Antibody variants against a Rieske domain-containing protein

The starting design is an antibody Fv, a paired heavy-chain and light-chain variable domain, with no well-defined position on its target, a Rieske domain-containing protein from Betaproteobacteria. All structures and changes in binding described here come from computation, and none has been checked by experiment.

Target sequence: MSDLPPPQHWFDVPGAPAPGTLLGLRDTLVDGAACMHTVQTFKLLLLRSGPEVKAYVNRCAHFGVPLAEKQQHLIYTPHTSVSCNVHYAQYRWSDGLCTSGDCEGESLLPIPLEVDAQGHIRIAQDAPTP

Starting design: VH: EVKLHQSGAELVNPGASVKISCKAPGYTSSSIVIEWVKQRPGHGLEWIGEIDLYRGKTNYNEKFKDKATFTADTSSNTAYMQLSSLTSDDSAVYYCAKRPFDYWGQGTTVTVSS VL: DIELTQSPSSMYASLGERVTITCKASQDIQNRLNWFQQKPGKSPKTLIYHANILDDGVPSRFSGSGSGQDYSLIISSLEFEDMGIYYCLQHLRKPWTFGGGTKLELK

Here is the predicted structure of the unmutated complex.
Amino acid sequence: MSDLPPPQHWFDVPGAPAPGTLLGLRDTLVDGAACMHTVQTFKLLLLRSGPEVKAYVNRCAHFGVPLAEKQQHLIYTPHTSVSCNVHYAQYRWSDGLCTSGDCEGESLLPIPLEVDAQGHIRIAQDAPTP
Amino acid sequence: EVKLHQSGAELVNPGASVKISCKAPGYTSSSIVIEWVKQRPGHGLEWIGEIDLYRGKTNYNEKFKDKATFTADTSSNTAYMQLSSLTSDDSAVYYCAKRPFDYWGQGTTVTVSS
Amino acid sequence: DIELTQSPSSMYASLGERVTITCKASQDIQNRLNWFQQKPGKSPKTLIYHANILDDGVPSRFSGSGSGQDYSLIISSLEFEDMGIYYCLQHLRKPWTFGGGTKLELK
């Protein structure tokens, strides 16, 4: 059990991977899809919009739980928003800002990415180390 | 398969109250929201409201705010809905469901006698 | 409250027929729409989340489409076990609201 304050950055989350960690291939992500992904014990979301990929820790700002239990429960509007299915809080696709629900003004924790010429998605090499 | 288990059928007098239980065994989630739904012939499905099982936060459909009261017992993973001042309009099947409506209870039939 | 209007309220269809059931919302609900099937004497069962995402174990003959205010549930080739009542539900804005239901009967 945890009485610790909520993490402020993705690298404060237990199990956060090192910079440079491979997360996947862009071409395996459907354009407009929000996908749940796990690296060992670290849960994240990969959101694809054309050539760009965004990543957030899969952690609702309201209660710190994953936004969904299963991929098919994940609520999202392509390119626009992703939602927590516990209280239906909406998070803006572009920056993770909660735009509706009890957590307005809070945000998903963004994970900085680099995508190479071959479409490899990695945590940015110059990101803070956990 | 995960199932919600509801209490059994109720035959009650007008003006009485009834308390329906909905048990969510085996869940390990730290946040479970139980939705309550009424079904009558000719009226389809109506959302009564919801309760966050772990945190006790409730939201009621305004239509039912004076009819239904939600409580929860986190130690037994059980949500309760009390229906008060029963009339024949309250005769229905009542369901609980876990958000996002992925699991439903078997239903509890309430019959208000004349 | 956001109103959902299902059409038709009831229908008959033959085995193998393509069936389309519609759900029209009184305002844009941003694909925050689920579809349920209720067989006689049973609880509702979720078929589709978020307008077009099938739940695990739901046969591939079921699909959902639509956006904005207009949504459809499609059964590409009707099977014997598909008889029942179908409901849509919006979860954009509380109170959550259901469509009036569509009773699907074989013949």
């Amino acid at each position: 059990m945890s009485d610790l304050p909520p993490p402020q950055h993705w690298f404060d989350v237990p199990g956060a991977p090192a910079p440079g960690t491979l997360l996947g291939l862009r071409d395996t992500l459907v354009d407009g899809a929000a996908c749940m992904h796990t690296v060992q014990t670290f849960k994240l979301l990969l959101l694809r919009s054309g050539p760009e990929v965004k990543a957030y820790v899969n952690r609702c700002a309201h209660f710190g739980v994953p936004l969904a239990e299963k991929q098919q429960h994940l609520i999202y509007t392509p390119h626009t928003s992703v939602s927590c299915n516990v209280h239906y809080a909406q998070y803006r696709w572009s920056d993770g800002l909660c735009t509706s629900g009890d957590c307005e003004g809070e945000s998903l924790l963004p994970i900085p990415l680099e995508v190479d010429a071959q479409g490899h998605i990695r945590i940015a090499q110059d990101a803070p180390t956990p | 398969e995960v199932k919600l288990h509801q209490s059994g059928a109720e035959l009650v007098n007008p003006g009485a109250s009834v308390k329906i239980s909905c048990k969510a065994p085996g869940y390990t989630s730290s946040s479970i929201v139980i939705e309550w739904v009424k079904q009558r012939p000719g009226h389809g499905l109506e959302w009564i409201g919801e309760i966050d099982l772990y945190r006790g936060k409730t939201n009621y459909n305004e239509k039912f705010k004076d009819k239904a009261t939600f409580t929860a017992d986190t130690s037994s993973n059980t949500a309760y809905m009390q229906l008060s001042s029963l009339t024949s309009d309250d005769s229905a099947v009542y369901y609980c469901a876990k958000r996002p409506f992925d699991y439903w209870g078997q239903g509890t039939t309430v019959t208000v006698s004349s | 409250d956001i109103e959902l209007t299902q059409s038709p309220s009831s229908m008959y269809a033959s085995l193998g027929e393509r069936v389309t059931i519609t759900c029209k919302a009184s305002q844009d609900i941003q694909n925050r729409l689920n579809w349920f099937q209720q067989k006689p004497g049973k609880s509702p069962k979720t078929l589709i989340y978020h307008a077009n995402i099938l739940d695990d174990g739901v046969p591939s003959r079921f699909s959902g489409s639509g956006s904005g205010q207009d949504y459809s549930l499609i059964i590409s080739s009707l099977e014997f076990e598909d008889m029942g009542i179908y409901y849509c539900l919006q979860h954009l804005r509380k109170p959550w609201t259901f469509g009036g239901g569509t009773k699907l009967e074989l013949k």

Residues are numbered sequentially along each chain, not by an antibody convention. Each variant is made from the running best, initially the starting design, and compared with it.

1. What happens when light-chain Arg32 goes to Ser and light-chain Asp55 to Tyr? Result: The variant is a poorer predicted binder. Charges disappear from CDR-L1 and CDR-L2, but neither design has a reliable placement, so contacts cannot explain the decline.

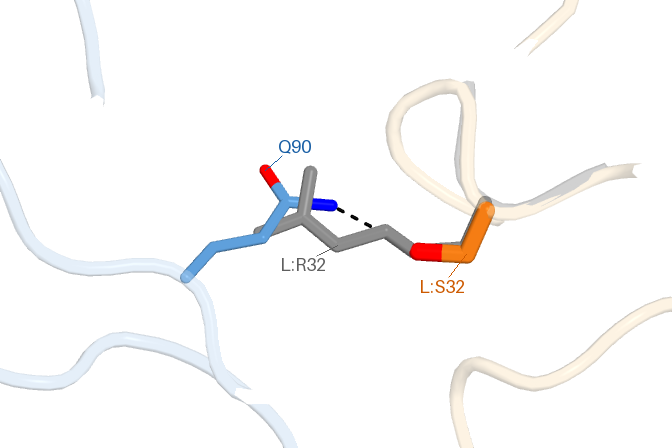
Light-chain Arg32 to Ser near target Gln90, with the old binder overlaid on the new pose (old side chain gray, new orange, target residues blue). The close-ups each come from a single predicted structure, whose polar contacts are dashed; only those that persist from model to model count as bonds in the text.

2. How does light-chain Arg32 to Glu fare alone? Result: This too makes a poorer predicted binder. The position may prefer a positive charge to a negative one, though no dependable contacts support that inference.

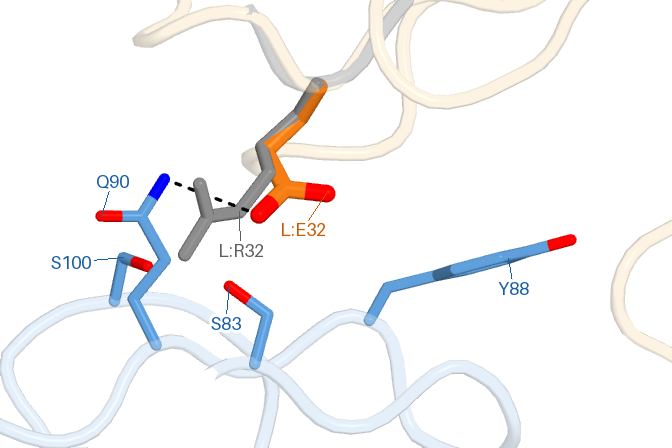
Light-chain Arg32 to Glu near target Ser83, Tyr88 and Gln90, with the old binder overlaid on the new pose.

3. What does heavy-chain Arg99 to Met do in CDR-H3? Result: Predicted binding is about the same, and the starting design stays. The side chain remains long but loses its charge, with the antibody's position still uncertain.

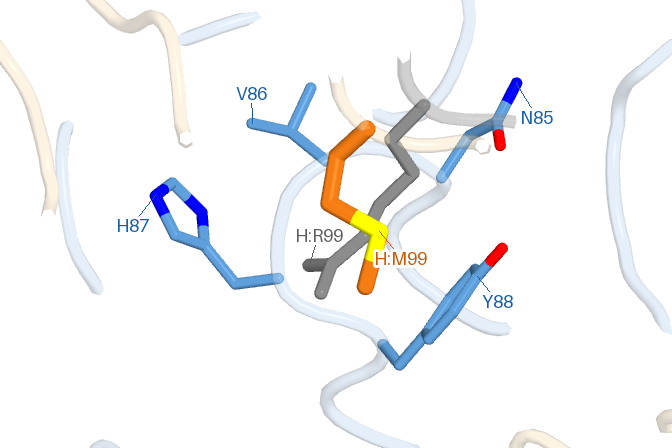
Heavy-chain Arg99 to Met, with target Asn85, Val86, His87 and Tyr88.

4. What follows from heavy-chain Ser30 to Arg with light-chain Asp55 to Glu? Result: The pair leaves predicted binding essentially unchanged and is not kept. Adding a positive charge in CDR-H1 and lengthening an acid in CDR-L2 yields no clear interface.

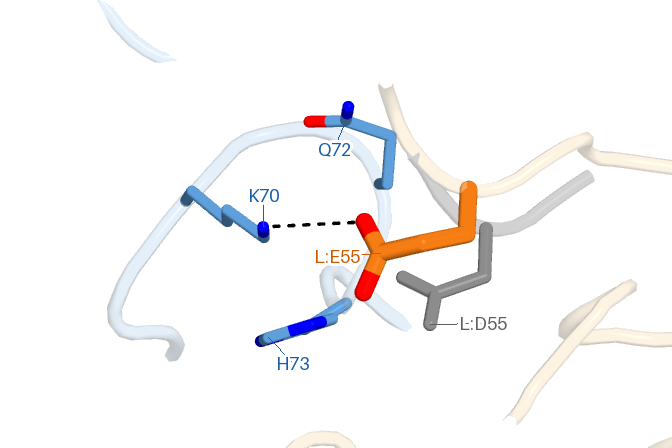
Light-chain Asp55 to Glu, with target Lys70, Gln72 and His73.

5. How do heavy-chain Asp52 to Thr and Arg55 to Lys affect CDR-H2? Result: A poorer predicted binder emerges. One replacement removes an acid and the other alters a basic group, but there are no trustworthy contacts to say which matters.

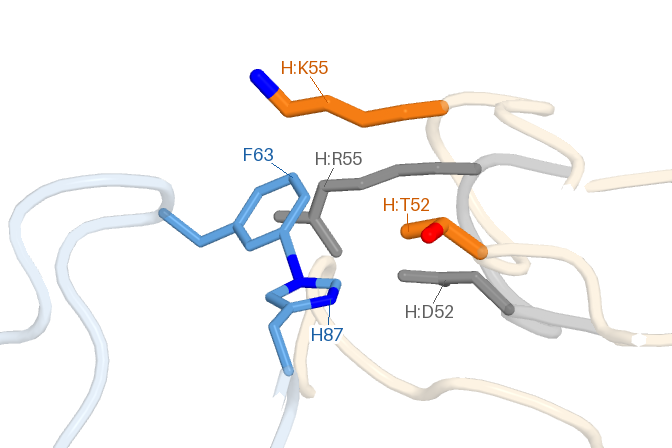
Heavy-chain Asp52 to Thr and Arg55 to Lys, with target Phe63 and His87.

6. What about heavy-chain Lys57 to Arg with light-chain Asp55 to Gly? Result: Compared with the running best, this is a poorer predicted binder. CDR-H2 keeps its charge while CDR-L2 loses a side chain. Placement remains unresolved, leaving the cause open.

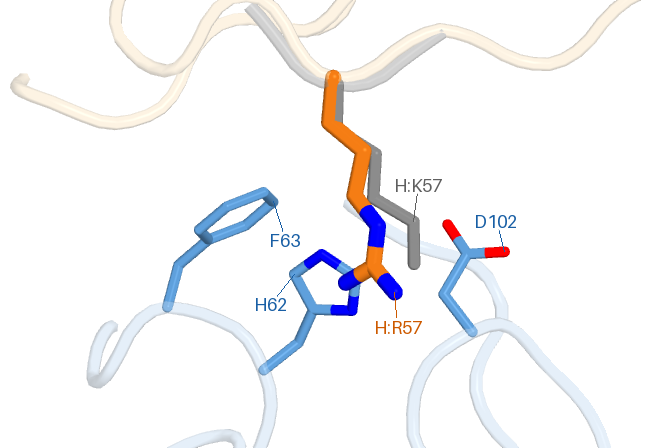
Heavy-chain Lys57 to Arg near target His62, Phe63 and Asp102, with the old binder overlaid on the new pose.

7. What comes of light-chain Gln30 to Asn with light-chain His91 to Phe? Result: The variant is a better predicted binder and becomes the running best. The antibody now has a defined position. Light-chain Asn30, in CDR-L1, hydrogen-bonds to target Thr77, while light-chain Phe91, in CDR-L3, rests against target Ile75 and Tyr88. A shorter amide and a nonpolar ring plausibly suit these strand residues, but their contributions cannot be separated.

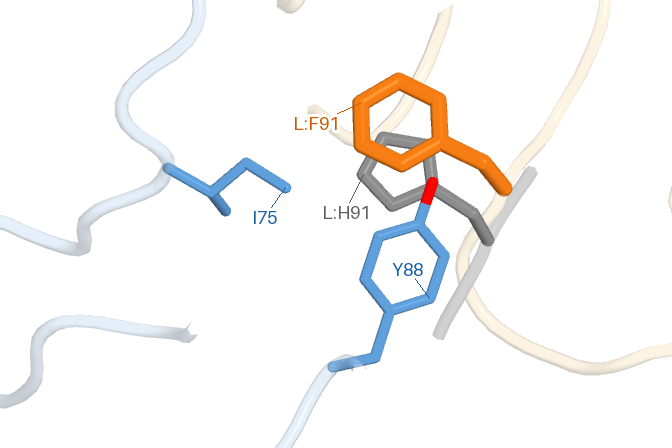
Light-chain His91 to Phe, with target Ile75 and Tyr88.

8. What happens with heavy-chain Lys57 to Tyr and light-chain Tyr49 to Ser? Result: This is a far poorer predicted binder, with no reliable placement. In the running best, heavy-chain Lys57 forms a salt bridge with target Asp102, and light-chain Tyr49, a framework residue, lies against target His73. Tyrosine lacks the charge and serine lacks the ring, so either loss could be responsible.

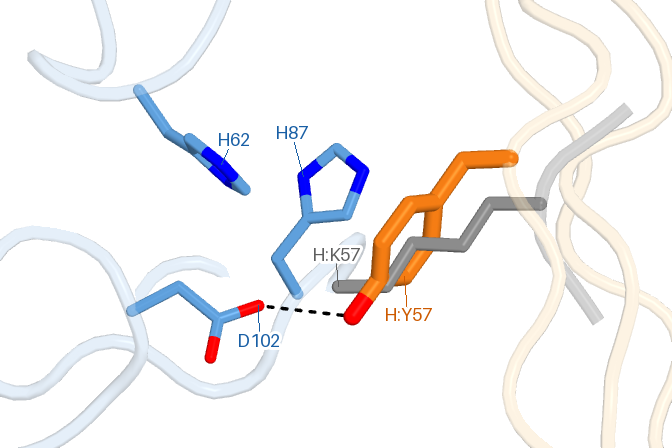
Heavy-chain Lys57 to Tyr, with target His62, His87 and Asp102.

9. How does heavy-chain Ser30 to Trp fare with heavy-chain Arg55 to Asn? Result: Together they give a poorer predicted binder. Heavy-chain Ser30 only grazes target Val65, and heavy-chain Arg55 lies against target Phe63. Tryptophan may be too bulky or asparagine too short, but the variant's position is too uncertain to tell.

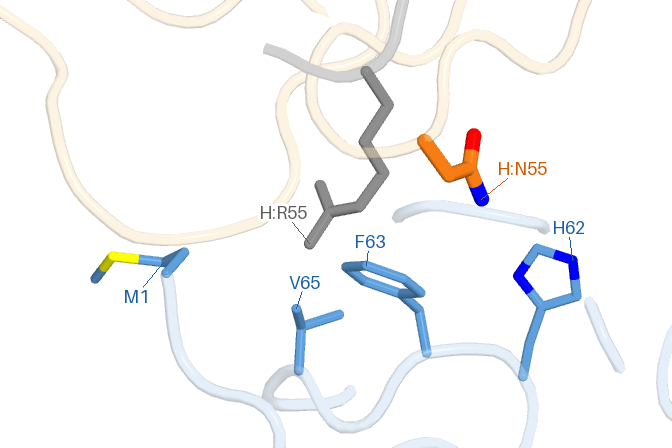
Heavy-chain Arg55 to Asn, with target His62, Phe63 and Val65.

10. What does heavy-chain Arg55 to Tyr do by itself? Result: The outcome is a poorer predicted binder. An aromatic ring does not substitute for arginine beside target Phe63, and the pose becomes uncertain. Arginine's reach and flat, charged tip may suit that ring, consistent with the lysine and asparagine variants, although both carry second replacements.

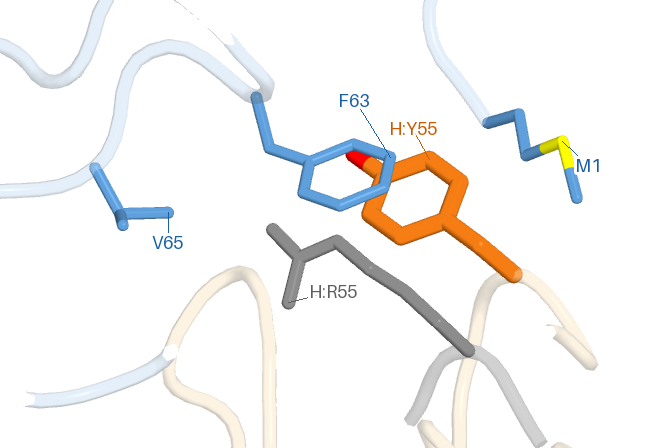
Heavy-chain Arg55 to Tyr, with target Met1, Phe63 and Val65.

11. What is the effect of heavy-chain Val33 to Ala with light-chain Tyr49 to Phe? Result: They make a much poorer predicted binder, and the defined pose is lost. Heavy-chain Val33, in CDR-H1, presses against target Val86, which alanine may reach less well. At the light-chain position beside target His73, phenylalanine keeps the ring but drops the hydroxyl. Either replacement could matter.

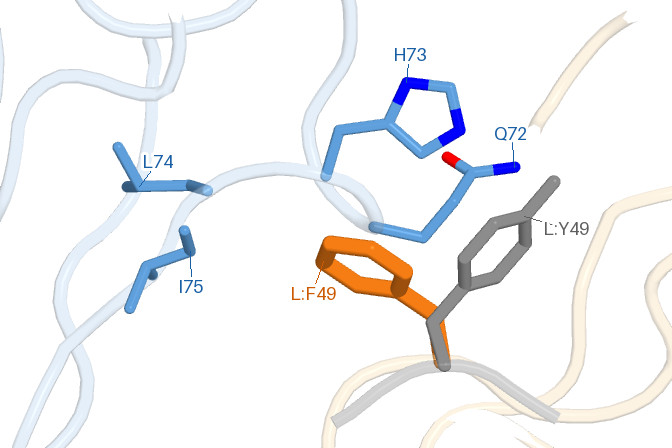
Light-chain Tyr49 to Phe, with target Gln72, His73, Leu74 and Ile75.

12. What if heavy-chain Val33 to Ala is paired with heavy-chain Ser29 to Thr? Result: Again the variant is a far poorer predicted binder, without a settled position. Heavy-chain Ser29 merely brushes target Glu69, so suspicion falls on the shared replacement and weaker nonpolar contact with target Val86. No variant tests that replacement alone, however.

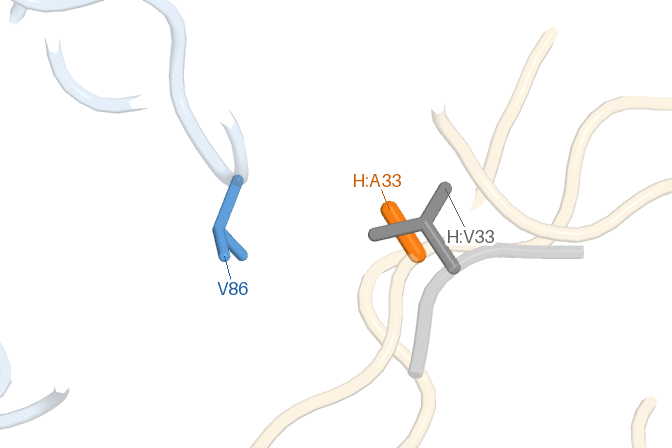
Heavy-chain Val33 to Ala, with target Val86.

13. How does light-chain Asp56 to Leu fare in CDR-L2? Result: It produces a poorer predicted binder. The aspartate makes a salt bridge with target Lys70 and a hydrogen bond to target Gln72. Leucine's side chain can make neither, which probably explains the decline and the uncertain placement.

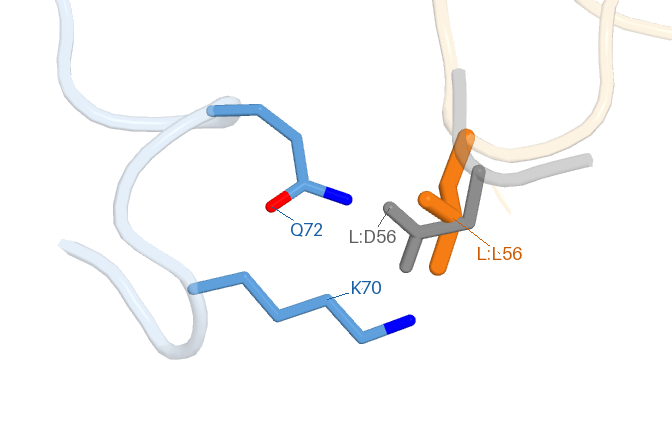
Light-chain Asp56 to Leu, with target Lys70 and Gln72.

14. What does light-chain Trp96 to Lys do in CDR-L3? Result: A better predicted binder takes over as the running best. Tryptophan sits against target Tyr88, and lysine keeps that contact while adding a hydrogen bond to it. Heavy-chain Arg99 also gains a hydrogen bond to that tyrosine, light-chain Lys94 settles against it, and light-chain Tyr49 hydrogen-bonds to target His73. The slimmer, polar side chain may let its neighbours fit more closely.

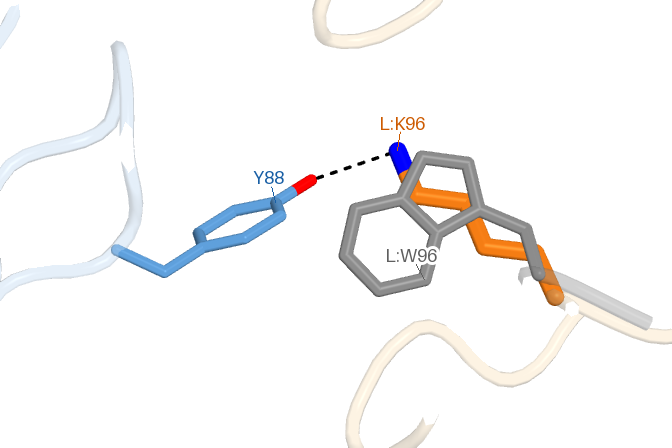
Light-chain Trp96 to Lys, with target Tyr88.

15. What follows from light-chain Ile53 to Pro in CDR-L2? Result: This is a better predicted binder, and it is carried forward. Both side chains lie against target Gln72, so the gain seems indirect. Light-chain His50 now hydrogen-bonds to the backbone of target Gln72 and Leu74, and light-chain Arg32 to target Ser83. Proline may favor a loop shape that permits these bonds, outweighing the lost salt bridge between light-chain Asp55 and target Lys70.

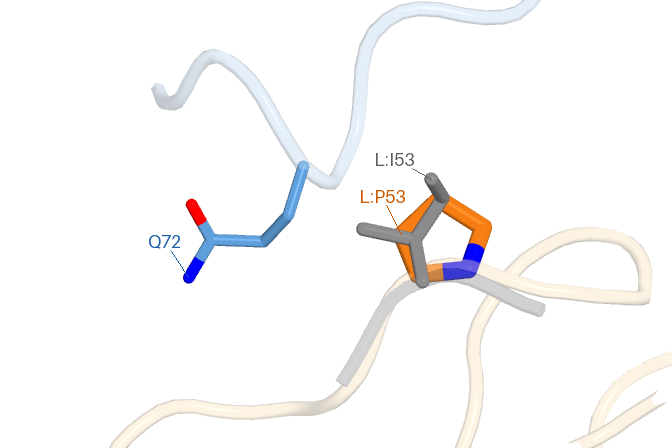
Light-chain Ile53 to Pro, with target Gln72.

16. What happens with heavy-chain Ser30 to Pro and light-chain Lys94 to Tyr? Result: The pair gives a better predicted binder, the new running best. Proline fits against target Val65, which serine only skims, and tyrosine takes over lysine's contact with target Tyr88. Heavy-chain Arg99 gains a hydrogen bond to the backbone of target Asn85. Compact nonpolar contact and aromatic packing could each help, and neither replacement is isolated.

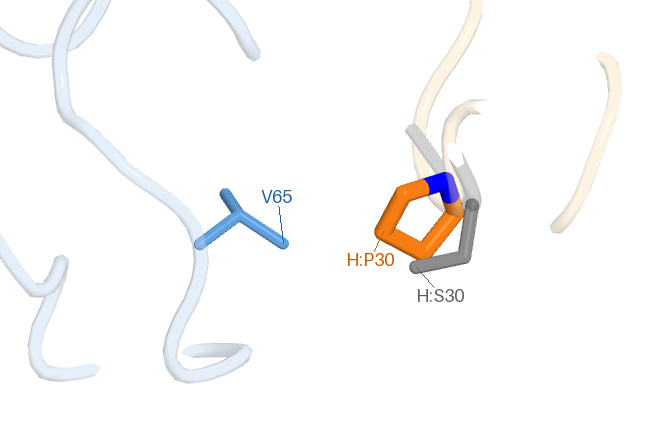
Heavy-chain Ser30 to Pro, with target Val65.

17. How do heavy-chain Arg99 to Tyr and light-chain Pro53 to Leu fare? Result: The variant is a far poorer predicted binder and has no dependable pose. Heavy-chain Arg99 hydrogen-bonds to the backbone of target Asn85 and Val86, and both bonds to and leans on target Tyr88. Tyrosine is unlikely to reproduce that network. Methionine was tolerated here, but in a design with no defined interface. Leucine also removes the light-chain proline beside target Gln72, so the cause may be shared.

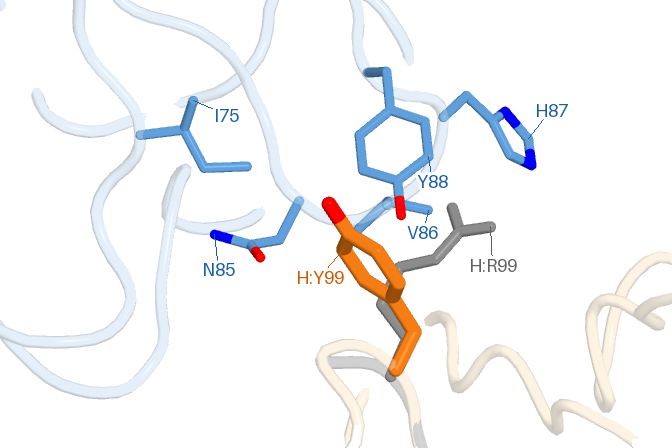
Heavy-chain Arg99 to Tyr near target Asn85, Val86, His87 and Tyr88, with the variant overlaid on the earlier design's pose.

The overall best is variant 16, a far better predicted binder than the start, with a well-defined modelled interface. It carries heavy-chain Pro30 and light-chain Asn30, Pro53, Phe91, Tyr94 and Lys96.

Final design: VH: EVKLHQSGAELVNPGASVKISCKAPGYTSPSIVIEWVKQRPGHGLEWIGEIDLYRGKTNYNEKFKDKATFTADTSSNTAYMQLSSLTSDDSAVYYCAKRPFDYWGQGTTVTVSS VL: DIELTQSPSSMYASLGERVTITCKASQDINNRLNWFQQKPGKSPKTLIYHANPLDDGVPSRFSGSGSGQDYSLIISSLEFEDMGIYYCLQFLRYPKTFGGGTKLELK

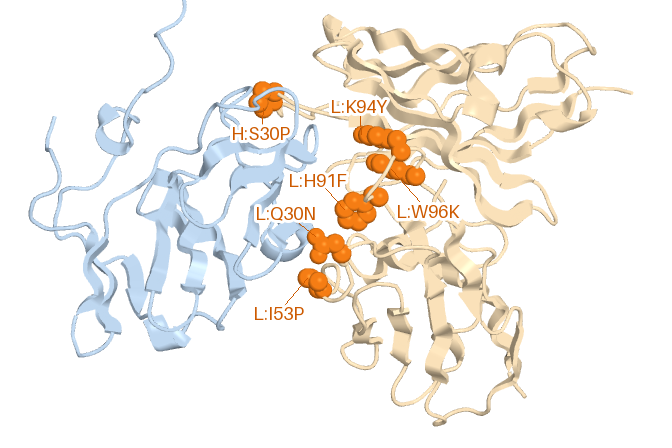
The whole final complex, with the target pale blue, the binder pale orange and side chains that differ from the start as orange spheres.

The predictions favor surrounding target Tyr88 with aromatic rings, light-chain Phe91 and Tyr94, and long hydrogen-bond donors, light-chain Lys96 and heavy-chain Arg99. Along the target's strands, they favor polar partners: light-chain Asn30 for Thr77, and light-chain Arg32 for Thr77 and Ser83. The target stretch from Gln72 to Leu74 suits light-chain Tyr49, His50 and Pro53, which combine packing with hydrogen bonds.

On the target's loops, the favored design matches charges: light-chain Asp56 with target Lys70, heavy-chain Lys57 with target Asp102, and heavy-chain Lys98 with target Glu69. Heavy-chain Pro30 covers target Val65, heavy-chain Arg55 lies against target Phe63, and heavy-chain Asp52 hydrogen-bonds to target His87.

Single replacements argue against an acid at light-chain 32, leucine at light-chain 56 and tyrosine at heavy-chain 55. With less certainty, because the evidence comes from pairs, the predictions also discourage shrinking heavy-chain Val33 or replacing light-chain Tyr49, heavy-chain Lys57 or heavy-chain Arg99.